Engineer: The target is a DUF3127 domain-containing protein from Bacteroides: MIYWIFHILIRQPHPKKNLFKYITMKCETEGKILVELPATSGISKNGKEWEKREFVIETNERYHSKMRFAMYSFDGPIENPPRIGDTVKVAFTVEAREYKNNWYNEVKAHRIELVTSK

The starting antibody Fv, with each chain numbered sequentially, is: VH: EVQLVQSGAEVKKPGSSVKVSCKASGGSFLSYIFSWVRQAPGQGLEWMGGIEGIFGTTNYAQKFQGRVTITADESTSTAYMELSSLRSEDTAVYYCARAERFNRHLLASWGQGTLVTVSS VL: NFMLTQPHSVSESPGKTVTISCTRSSGSIGDNYVYWYQQRPGSAPTTVIYRNDKRPSGVPDRFSGSIDSSSNSASLTISGLKTEDEADYYCQSYDDSINYYVFGGGTKLTVL

In silico complex, binder last:
């Protein structure tokens, strides 16, 4: 027998007037994957498997700048990571993290698309 | 820990529309894909569509194309599903579910569900 | 476009073992990972198996998943059945060609 029932009706407060819109830095670049750094993984304190993959991309820009970026998954292994030699478009954000009194920028990917080319 | 909290139950008349919200707490909105899955009484799970958090790109199941609109508000970490031209067959519990962009095949977190009843 | 077919219901006694099948209509079952959800009455689904055969933290080891390429199917096996295992079970896969989540029709497990 399968019954499912009910949800608690929750009265929500009326929002106050809000004059701010948050602006999220969203950056994009395109380039070739040059380096795959060693994968790291582990088990979170909630018992969930996490994985971090890092890559170095050489951008298509005038100076062929390189960018190291990270991919994360917290609900299991990353699916379909890019491979060395792939040309990809990467959407990313940059956040600083402190470690042992030093500040480090992390470039975090949020979308990676393979560029099909010949 | 991530929680997905949905808006409350609704009773609607045939021909009207309903808009259900799903607020995500904890973690970034950007690297996630939010799906809507419905379940009519005594029936199975039916995927309706989804939206990606970073650019708002949508994908709809063909059955709902033209009647469903899924949107997201990054500033409030809230996804929305609006279903129009309601019929009695649309009476169901509507779930939001969240997947990670780079582990997108798993619907890892589910909201509590929102009962929508369509009756005259 | 593929479909996943599950038996409508299965039943078994406490302490016994049940297997719930999930058969893929086209393409190979091995082309895409299979996920299993448990749904108790009045509750949202929860994951009991991910990526064919892996258990999330907190899921008892009496739950197991497998793939059989010869029958083009996945299976959820629950050993040592308990009355709290009485629920609906859904298999799910993902069609990468159209980016759809594909659910099986669901199986009602009754523990007598």
């Amino acid at each position: 027998m399968i019954y499912w029932i009910f949800h608690i009706l929750i009265r929500q407060p009326h929002p106050k007037k809000n004059l701010f819109k948050y602006i999220t830095m969203k950056c994009e670049t395109e380039g070739k994957i040059l380096v795959e750094l060693p994968a790291t993984s582990g088990i979170s304190k909630n018992g969930k498997e996490w994985e971090k993959r890092e890559f170095v991309i050489e951008t298509n820009e005038r100076y062929h700048s390189k960018m190291r970026f990270a991919m994360y998954s917290f609900d299991g292994p990353i699916e379909n990571p890019p491979r060395i030699g792939d040309t990809v478009k990467v959407a990313f954000t940059v956040e600083a993290r402190e470690y042992k009194n030093n500040w480090y920028n992390e470039v975090k990917a949020h979308r990676i698309e393979l560029v099909t080319s010949k | 820990e991530v929680q997905l909290v949905q808006s409350g139950a609704e009773v609607k008349k045939p021909g009207s529309s309903v808009k259900v919200s799903c607020k995500a707490s904890g973690g970034s909105f950007l690297s996630y894909i939010f799906s809507w899955v419905r379940q009519a009484p005594g029936q199975g799970l039916e995927w309706m569509g989804g939206i990606e958090g970073i650019f708002g790109t949508t994908n709809y199941a063909q059955k709902f194309q033209g009647r469903v609109t899924i949107t997201a508000d990054e500033s409030t970490s809230t996804a929305y599903m609006e279903l129009s031209s309601l019929r009695s067959e649309d009476t169901a519990v509507y779930y939001c579910a969240r997947a990670e962009r780079f582990n997108r095949h798993l619907l890892a977190s589910w909201g509590q569900g929102t009962l929508v009843t369509v009756s005259s | 476009n593929f479909m996943l077919t599950q038996p409508h219901s299965v039943s078994e006694s406490p302490g016994k073992t049940v297997t719930i099948s999930c058969t893929r209509s086209s393409g190979s079952i091995g082309d895409n990972y299979v996920y299993w959800y448990q749904q108790r009455p009045g509750s949202a689904p929860t994951t009991v198996i991910y990526r064919n055969d892996k258990r999330p933290s907190g899921v008892p080891d009496r739950f197991s998943g497998s793939i059989d390429s010869s029958s083009n199917s996945a299976s959820l096996t629950i050993s040592g059945l308990k009355t709290e295992d009485e629920a609906d079970y859904y298999c799910q896969s993902y069609d990468d060609s159209i980016n759809y989540y594909v659910f099986g029709g669901g199986t009602k497990l009754t523990v007598l």

Analyst: All structures and binding effects discussed here are predictions, not measurements.

Engineer: Does heavy-chain p.Glu52Gln cost us anything in binding?

Analyst: Yes, predicted binding falls sharply. In CDR-H2, Glu52 lies against target Arg111 and forms a salt bridge with it. With glutamine, the antibody has no reliable placement on the target. Glutamine is similar in size but neutral, which suggests that the negative charge matters.

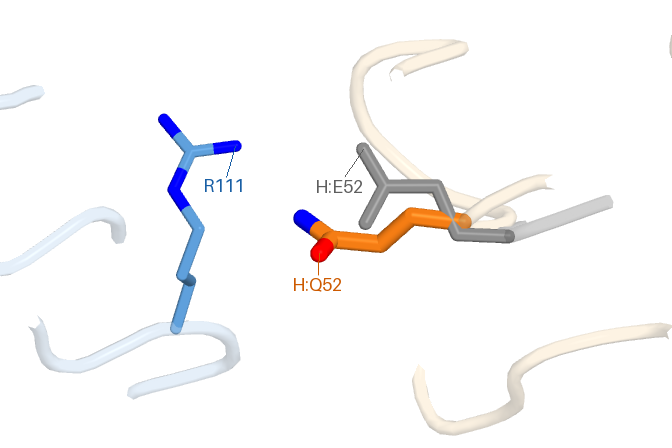
Heavy-chain p.Glu52Gln beside target Arg111, with the old side chain in gray, the new one in orange and the target in blue. In every panel, a dashed line is a polar contact in that particular model; only those that persist from model to model count as bonds in the text.

Engineer: Would heavy-chain p.Arg104Trp make a stronger or weaker binder?

Analyst: Much weaker, by prediction. Arg104, in CDR-H3, hydrogen-bonds through its backbone to target Glu79, and the variant has no dependable bound structure. Tryptophan could offer the same backbone bond, so that contact alone does not explain the loss.

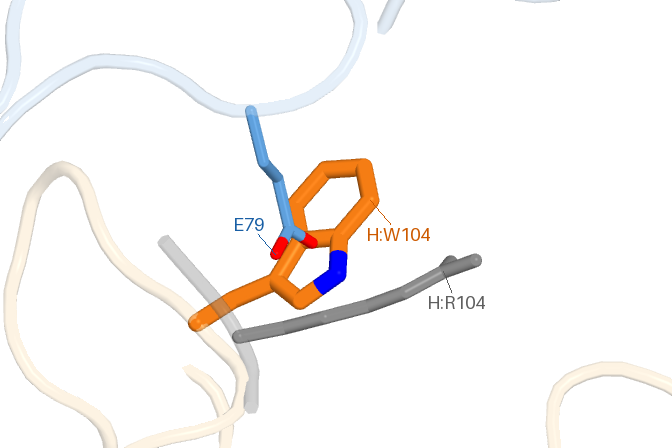
Heavy-chain p.Arg104Trp overlaid on the earlier design's pose, with target Glu79.

Engineer: Rate heavy-chain p.Glu52Trp as positive, negative or null for affinity.

Analyst: Strongly negative in the predictions. The modelled complex becomes uncertain. A bulky, neutral ring cannot reproduce glutamate's salt bridge to target Arg111, so the missing charge is again a likely cause.

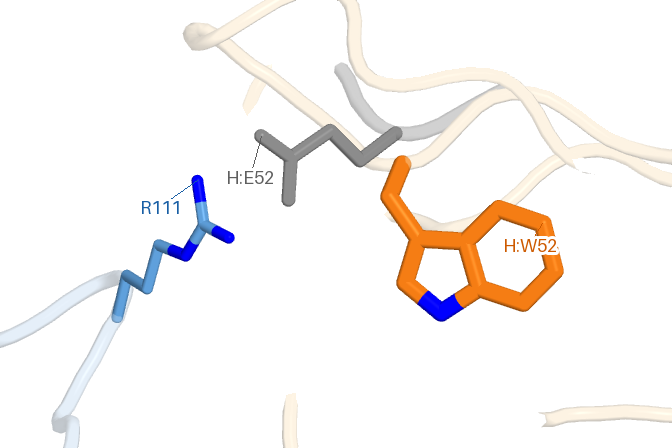
Heavy-chain p.Glu52Trp overlaid on the earlier design's pose, with target Arg111.

Engineer: Is heavy-chain p.Arg104Asn a downgrade from the best design so far?

Analyst: Yes, a large predicted downgrade. The starting design has the backbone bond to target Glu79, whereas this variant cannot be placed with confidence. Since both a small polar residue and a large aromatic one fare badly, arginine may contribute through its charge or by supporting the loop's shape.

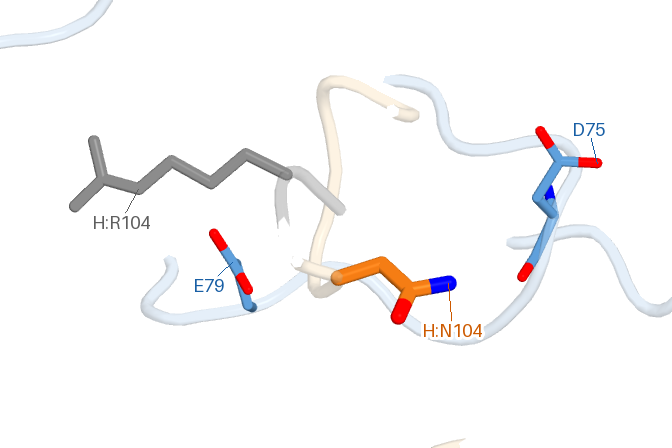
Heavy-chain p.Arg104Asn overlaid on the earlier design's pose, with target Asp75 and Glu79.

Engineer: Would heavy-chain p.His105Pro tighten or loosen the grip on the target?

Analyst: It is expected to loosen it greatly. His105, in CDR-H3, rests against target Glu79 and hydrogen-bonds to it. With proline, no convincing binding arrangement emerges. Proline cannot donate a hydrogen bond and also restricts the backbone, and either could be responsible.

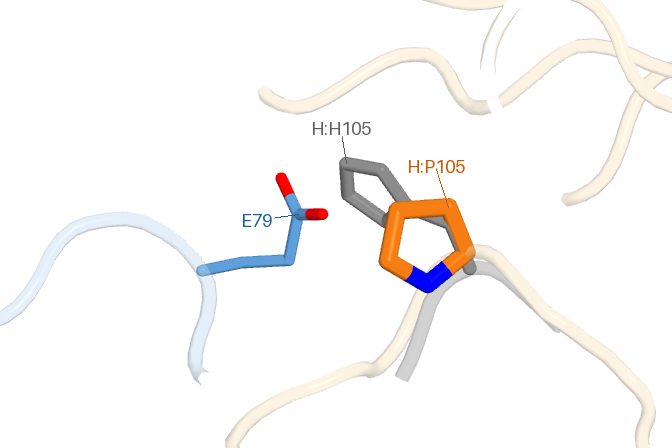
Heavy-chain p.His105Pro beside target Glu79.

Engineer: Does light-chain p.Ser57Asp cost us any binding?

Analyst: Yes, computed binding is weaker, so the starting design remains the best design so far. Ser57, in CDR-L2, sits against target Gly47, while the variant's position on the target is unclear. A larger, charged side chain may suit that close approach poorly, though the contacts do not establish this.

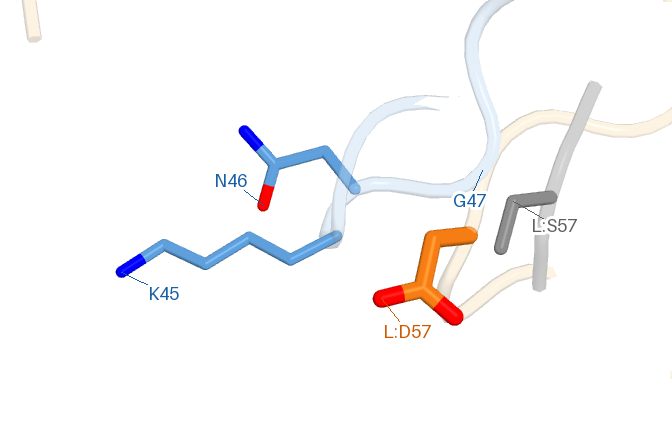
Light-chain p.Ser57Asp with target Lys45, Asn46 and Gly47.

Engineer: With heavy-chain p.Arg101Trp, would you call the result a stronger or weaker binder?

Analyst: Much stronger, as modelled. Arg101, in CDR-H3, lies against target Arg111, putting two positive charges close together. Tryptophan keeps that contact and also reaches target Ile112. The gain plausibly comes from exchanging repulsion for a neutral surface that can pack there. This variant becomes the best design so far.

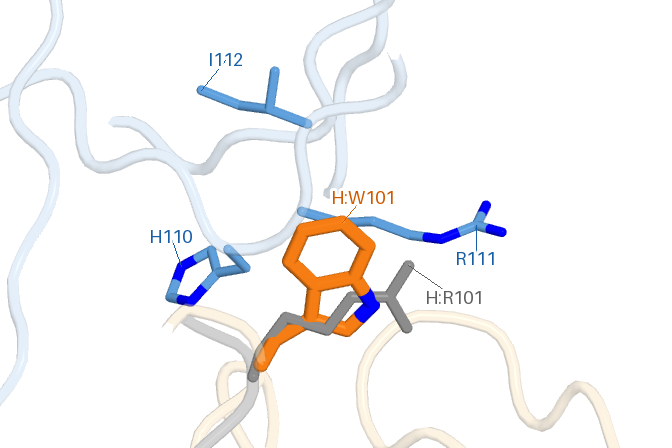
Heavy-chain p.Arg101Trp with target His110, Arg111 and Ile112.

Engineer: On that new background, is light-chain p.Tyr50Thr positive, negative or null for affinity?

Analyst: Null, going by the prediction. Framework Tyr50 hydrogen-bonds to target Glu49 in the starting design, but now only grazes target Glu49 and Pro77. Threonine makes no consistent contact. Light-chain Arg51 loses its hydrogen bond to the backbone of target Pro77 and its contact with target Glu79, while heavy-chain Asn103 comes up against that glutamate. These shifts may offset one another or simply matter little. Tyr50 stays.

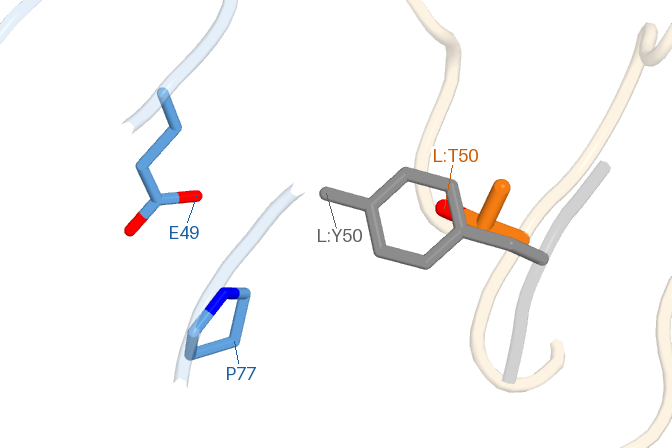
Light-chain p.Tyr50Thr with target Glu49 and Pro77.

Engineer: Should heavy-chain p.Trp101Tyr be considered a downgrade?

Analyst: No, it is essentially a lateral move in predicted binding. Tyrosine still lies against target Arg111, and trades packing with target Ile112 for a hydrogen bond to its backbone. Elsewhere, light-chain Ser57 gains a hydrogen bond to the backbone of target Asn46, as heavy-chain Glu1 loses its bond to that residue. A smaller neutral ring appears sufficient, but Trp101 is retained.

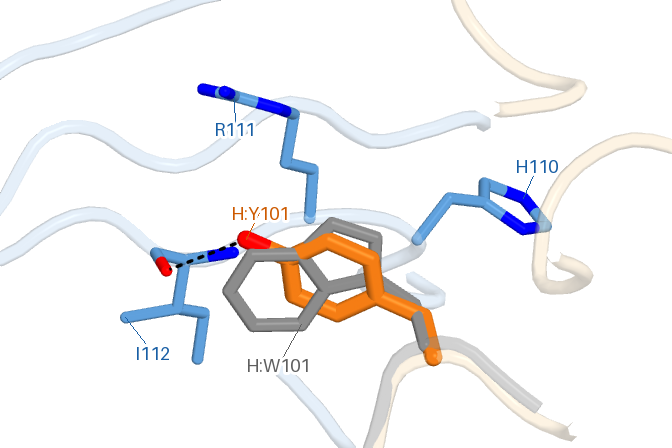
Heavy-chain p.Trp101Tyr with target His110, Arg111 and Ile112.

Engineer: Would heavy-chain p.Trp101Phe tighten or loosen the grip?

Analyst: Neither is expected. Phenylalanine touches target Arg111 and Ile112 as tryptophan does, and heavy-chain Ser31 gains packing against target His110. Phenylalanine's ring has no polar group, so a side-chain hydrogen bond seems unnecessary at this position. The best design so far is unchanged.

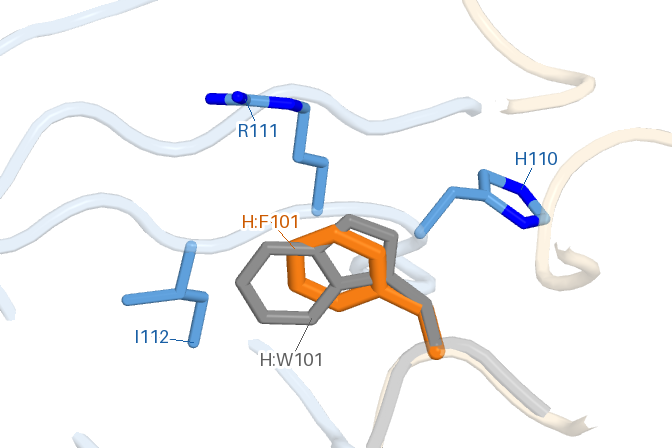
Heavy-chain p.Trp101Phe with target His110, Arg111 and Ile112.

Engineer: Is there a binding cost to light-chain p.Tyr33Arg?

Analyst: No, predicted binding holds about level. Tyr33, in CDR-L1, only brushes target Glu79, whereas arginine forms a salt bridge with it. A new charge pair need not bring a net gain, perhaps because both partners must give up favorable interactions with water. The replacement is not carried forward.

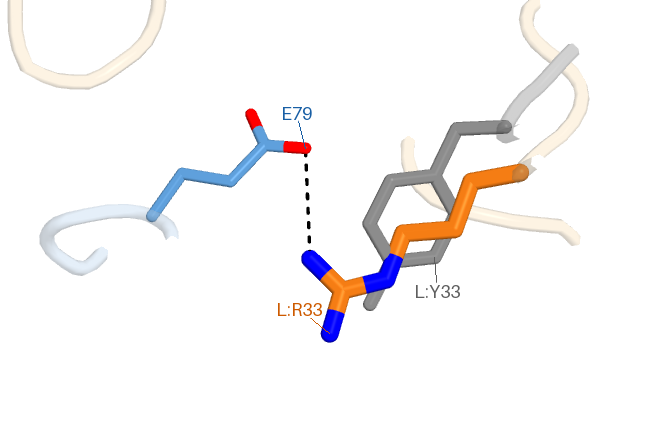
Light-chain p.Tyr33Arg beside target Glu79.

Engineer: Does heavy-chain p.His105Thr give a stronger or weaker binder?

Analyst: A stronger one, by prediction. Like histidine, threonine touches target Glu79 and hydrogen-bonds to it. Heavy-chain Asn103 gains contact with that glutamate, and light-chain Arg51 loses it. The smaller side chain may let CDR-H3 fit better, but the same exchange accompanies light-chain p.Tyr50Thr without benefit, so the contacts do not fully explain the gain. With Thr105 joining Trp101 in the heavy chain, this is now the best design so far.

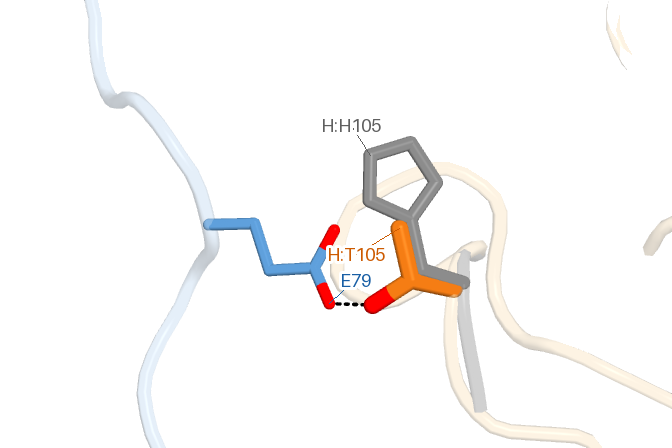
Heavy-chain p.His105Thr beside target Glu79.

Engineer: How would you rate heavy-chain p.Glu52Tyr for affinity: positive, negative or null?

Analyst: The computed effect is strongly negative. Tyrosine still lies against target Arg111, but the salt bridge is gone. Nearby, heavy-chain Ile54 loses contact with target Arg111, and heavy-chain Phe55 with target Lys26. Together with the glutamine and tryptophan variants, this suggests that packing cannot substitute for the charge pair. Glu52 stays.

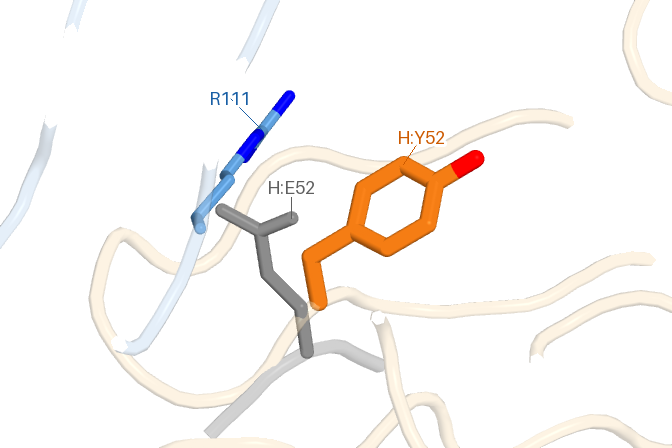
Heavy-chain p.Glu52Tyr beside target Arg111.

Engineer: Is heavy-chain p.Trp101Met a step down from the best design so far?

Analyst: No, modelled binding is comparable. Methionine keeps the contact with target Arg111, though not the one with target Ile112. Neither that second contact nor an aromatic ring therefore looks essential, and the earlier gain here probably owes most to removing the positive charge. Trp101 is kept.

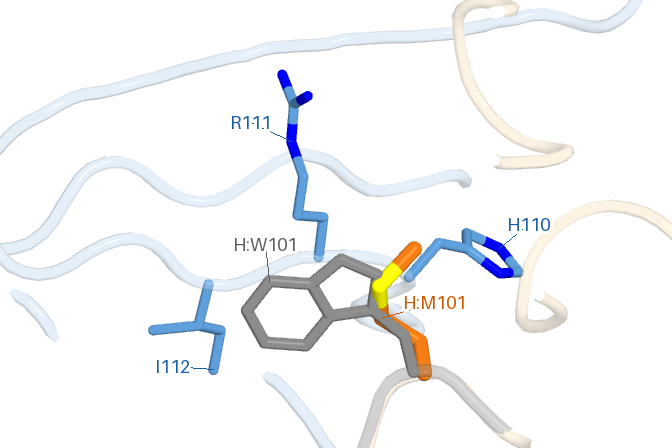
Heavy-chain p.Trp101Met with target His110, Arg111 and Ile112.

Engineer: Which design is best overall?

Analyst: The one carrying heavy-chain p.Arg101Trp and p.His105Thr. It is predicted to bind far better than the starting design, with moderate confidence in the modelled interface.

Its sequence is: VH: EVQLVQSGAEVKKPGSSVKVSCKASGGSFLSYIFSWVRQAPGQGLEWMGGIEGIFGTTNYAQKFQGRVTITADESTSTAYMELSSLRSEDTAVYYCARAEWFNRTLLASWGQGTLVTVSS VL: NFMLTQPHSVSESPGKTVTISCTRSSGSIGDNYVYWYQQRPGSAPTTVIYRNDKRPSGVPDRFSGSIDSSSNSASLTISGLKTEDEADYYCQSYDDSINYYVFGGGTKLTVL

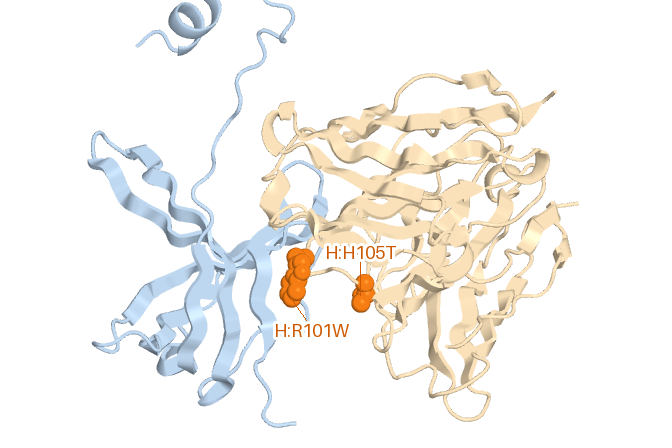
The whole final complex, with the target in pale blue, the antibody in pale orange and the side chains from heavy-chain p.Arg101Trp and p.His105Thr as orange spheres.

Engineer: What does this target want from a binder?

Analyst: Around target Arg111, the predictions favor a negatively charged glutamate at heavy-chain position 52 and a sizeable neutral side chain at heavy-chain position 101, where tryptophan, tyrosine, phenylalanine and methionine fare alike. At target Glu79, they favor keeping heavy-chain Arg104 and placing a small hydrogen-bonding residue, threonine, at heavy-chain position 105.

Other heavy-chain residues support the modelled interface, although no variant tests them. Phe102 nestles among target Met71, Ile78 and Ala109 through Ile112, while Ile54 and Phe55 cover the area around target Lys26. Glu74 forms a salt bridge with that lysine, and Glu100 hydrogen-bonds along target Ser73 through Asp75.

The predictions argue against neutralizing heavy-chain Glu52, setting a positive charge against target Arg111, exchanging heavy-chain Arg104 for tryptophan or asparagine, and putting proline at heavy-chain position 105 or aspartate at light-chain position 57. Light-chain positions 33 and 50 tolerate the replacements tried, with no predicted gain.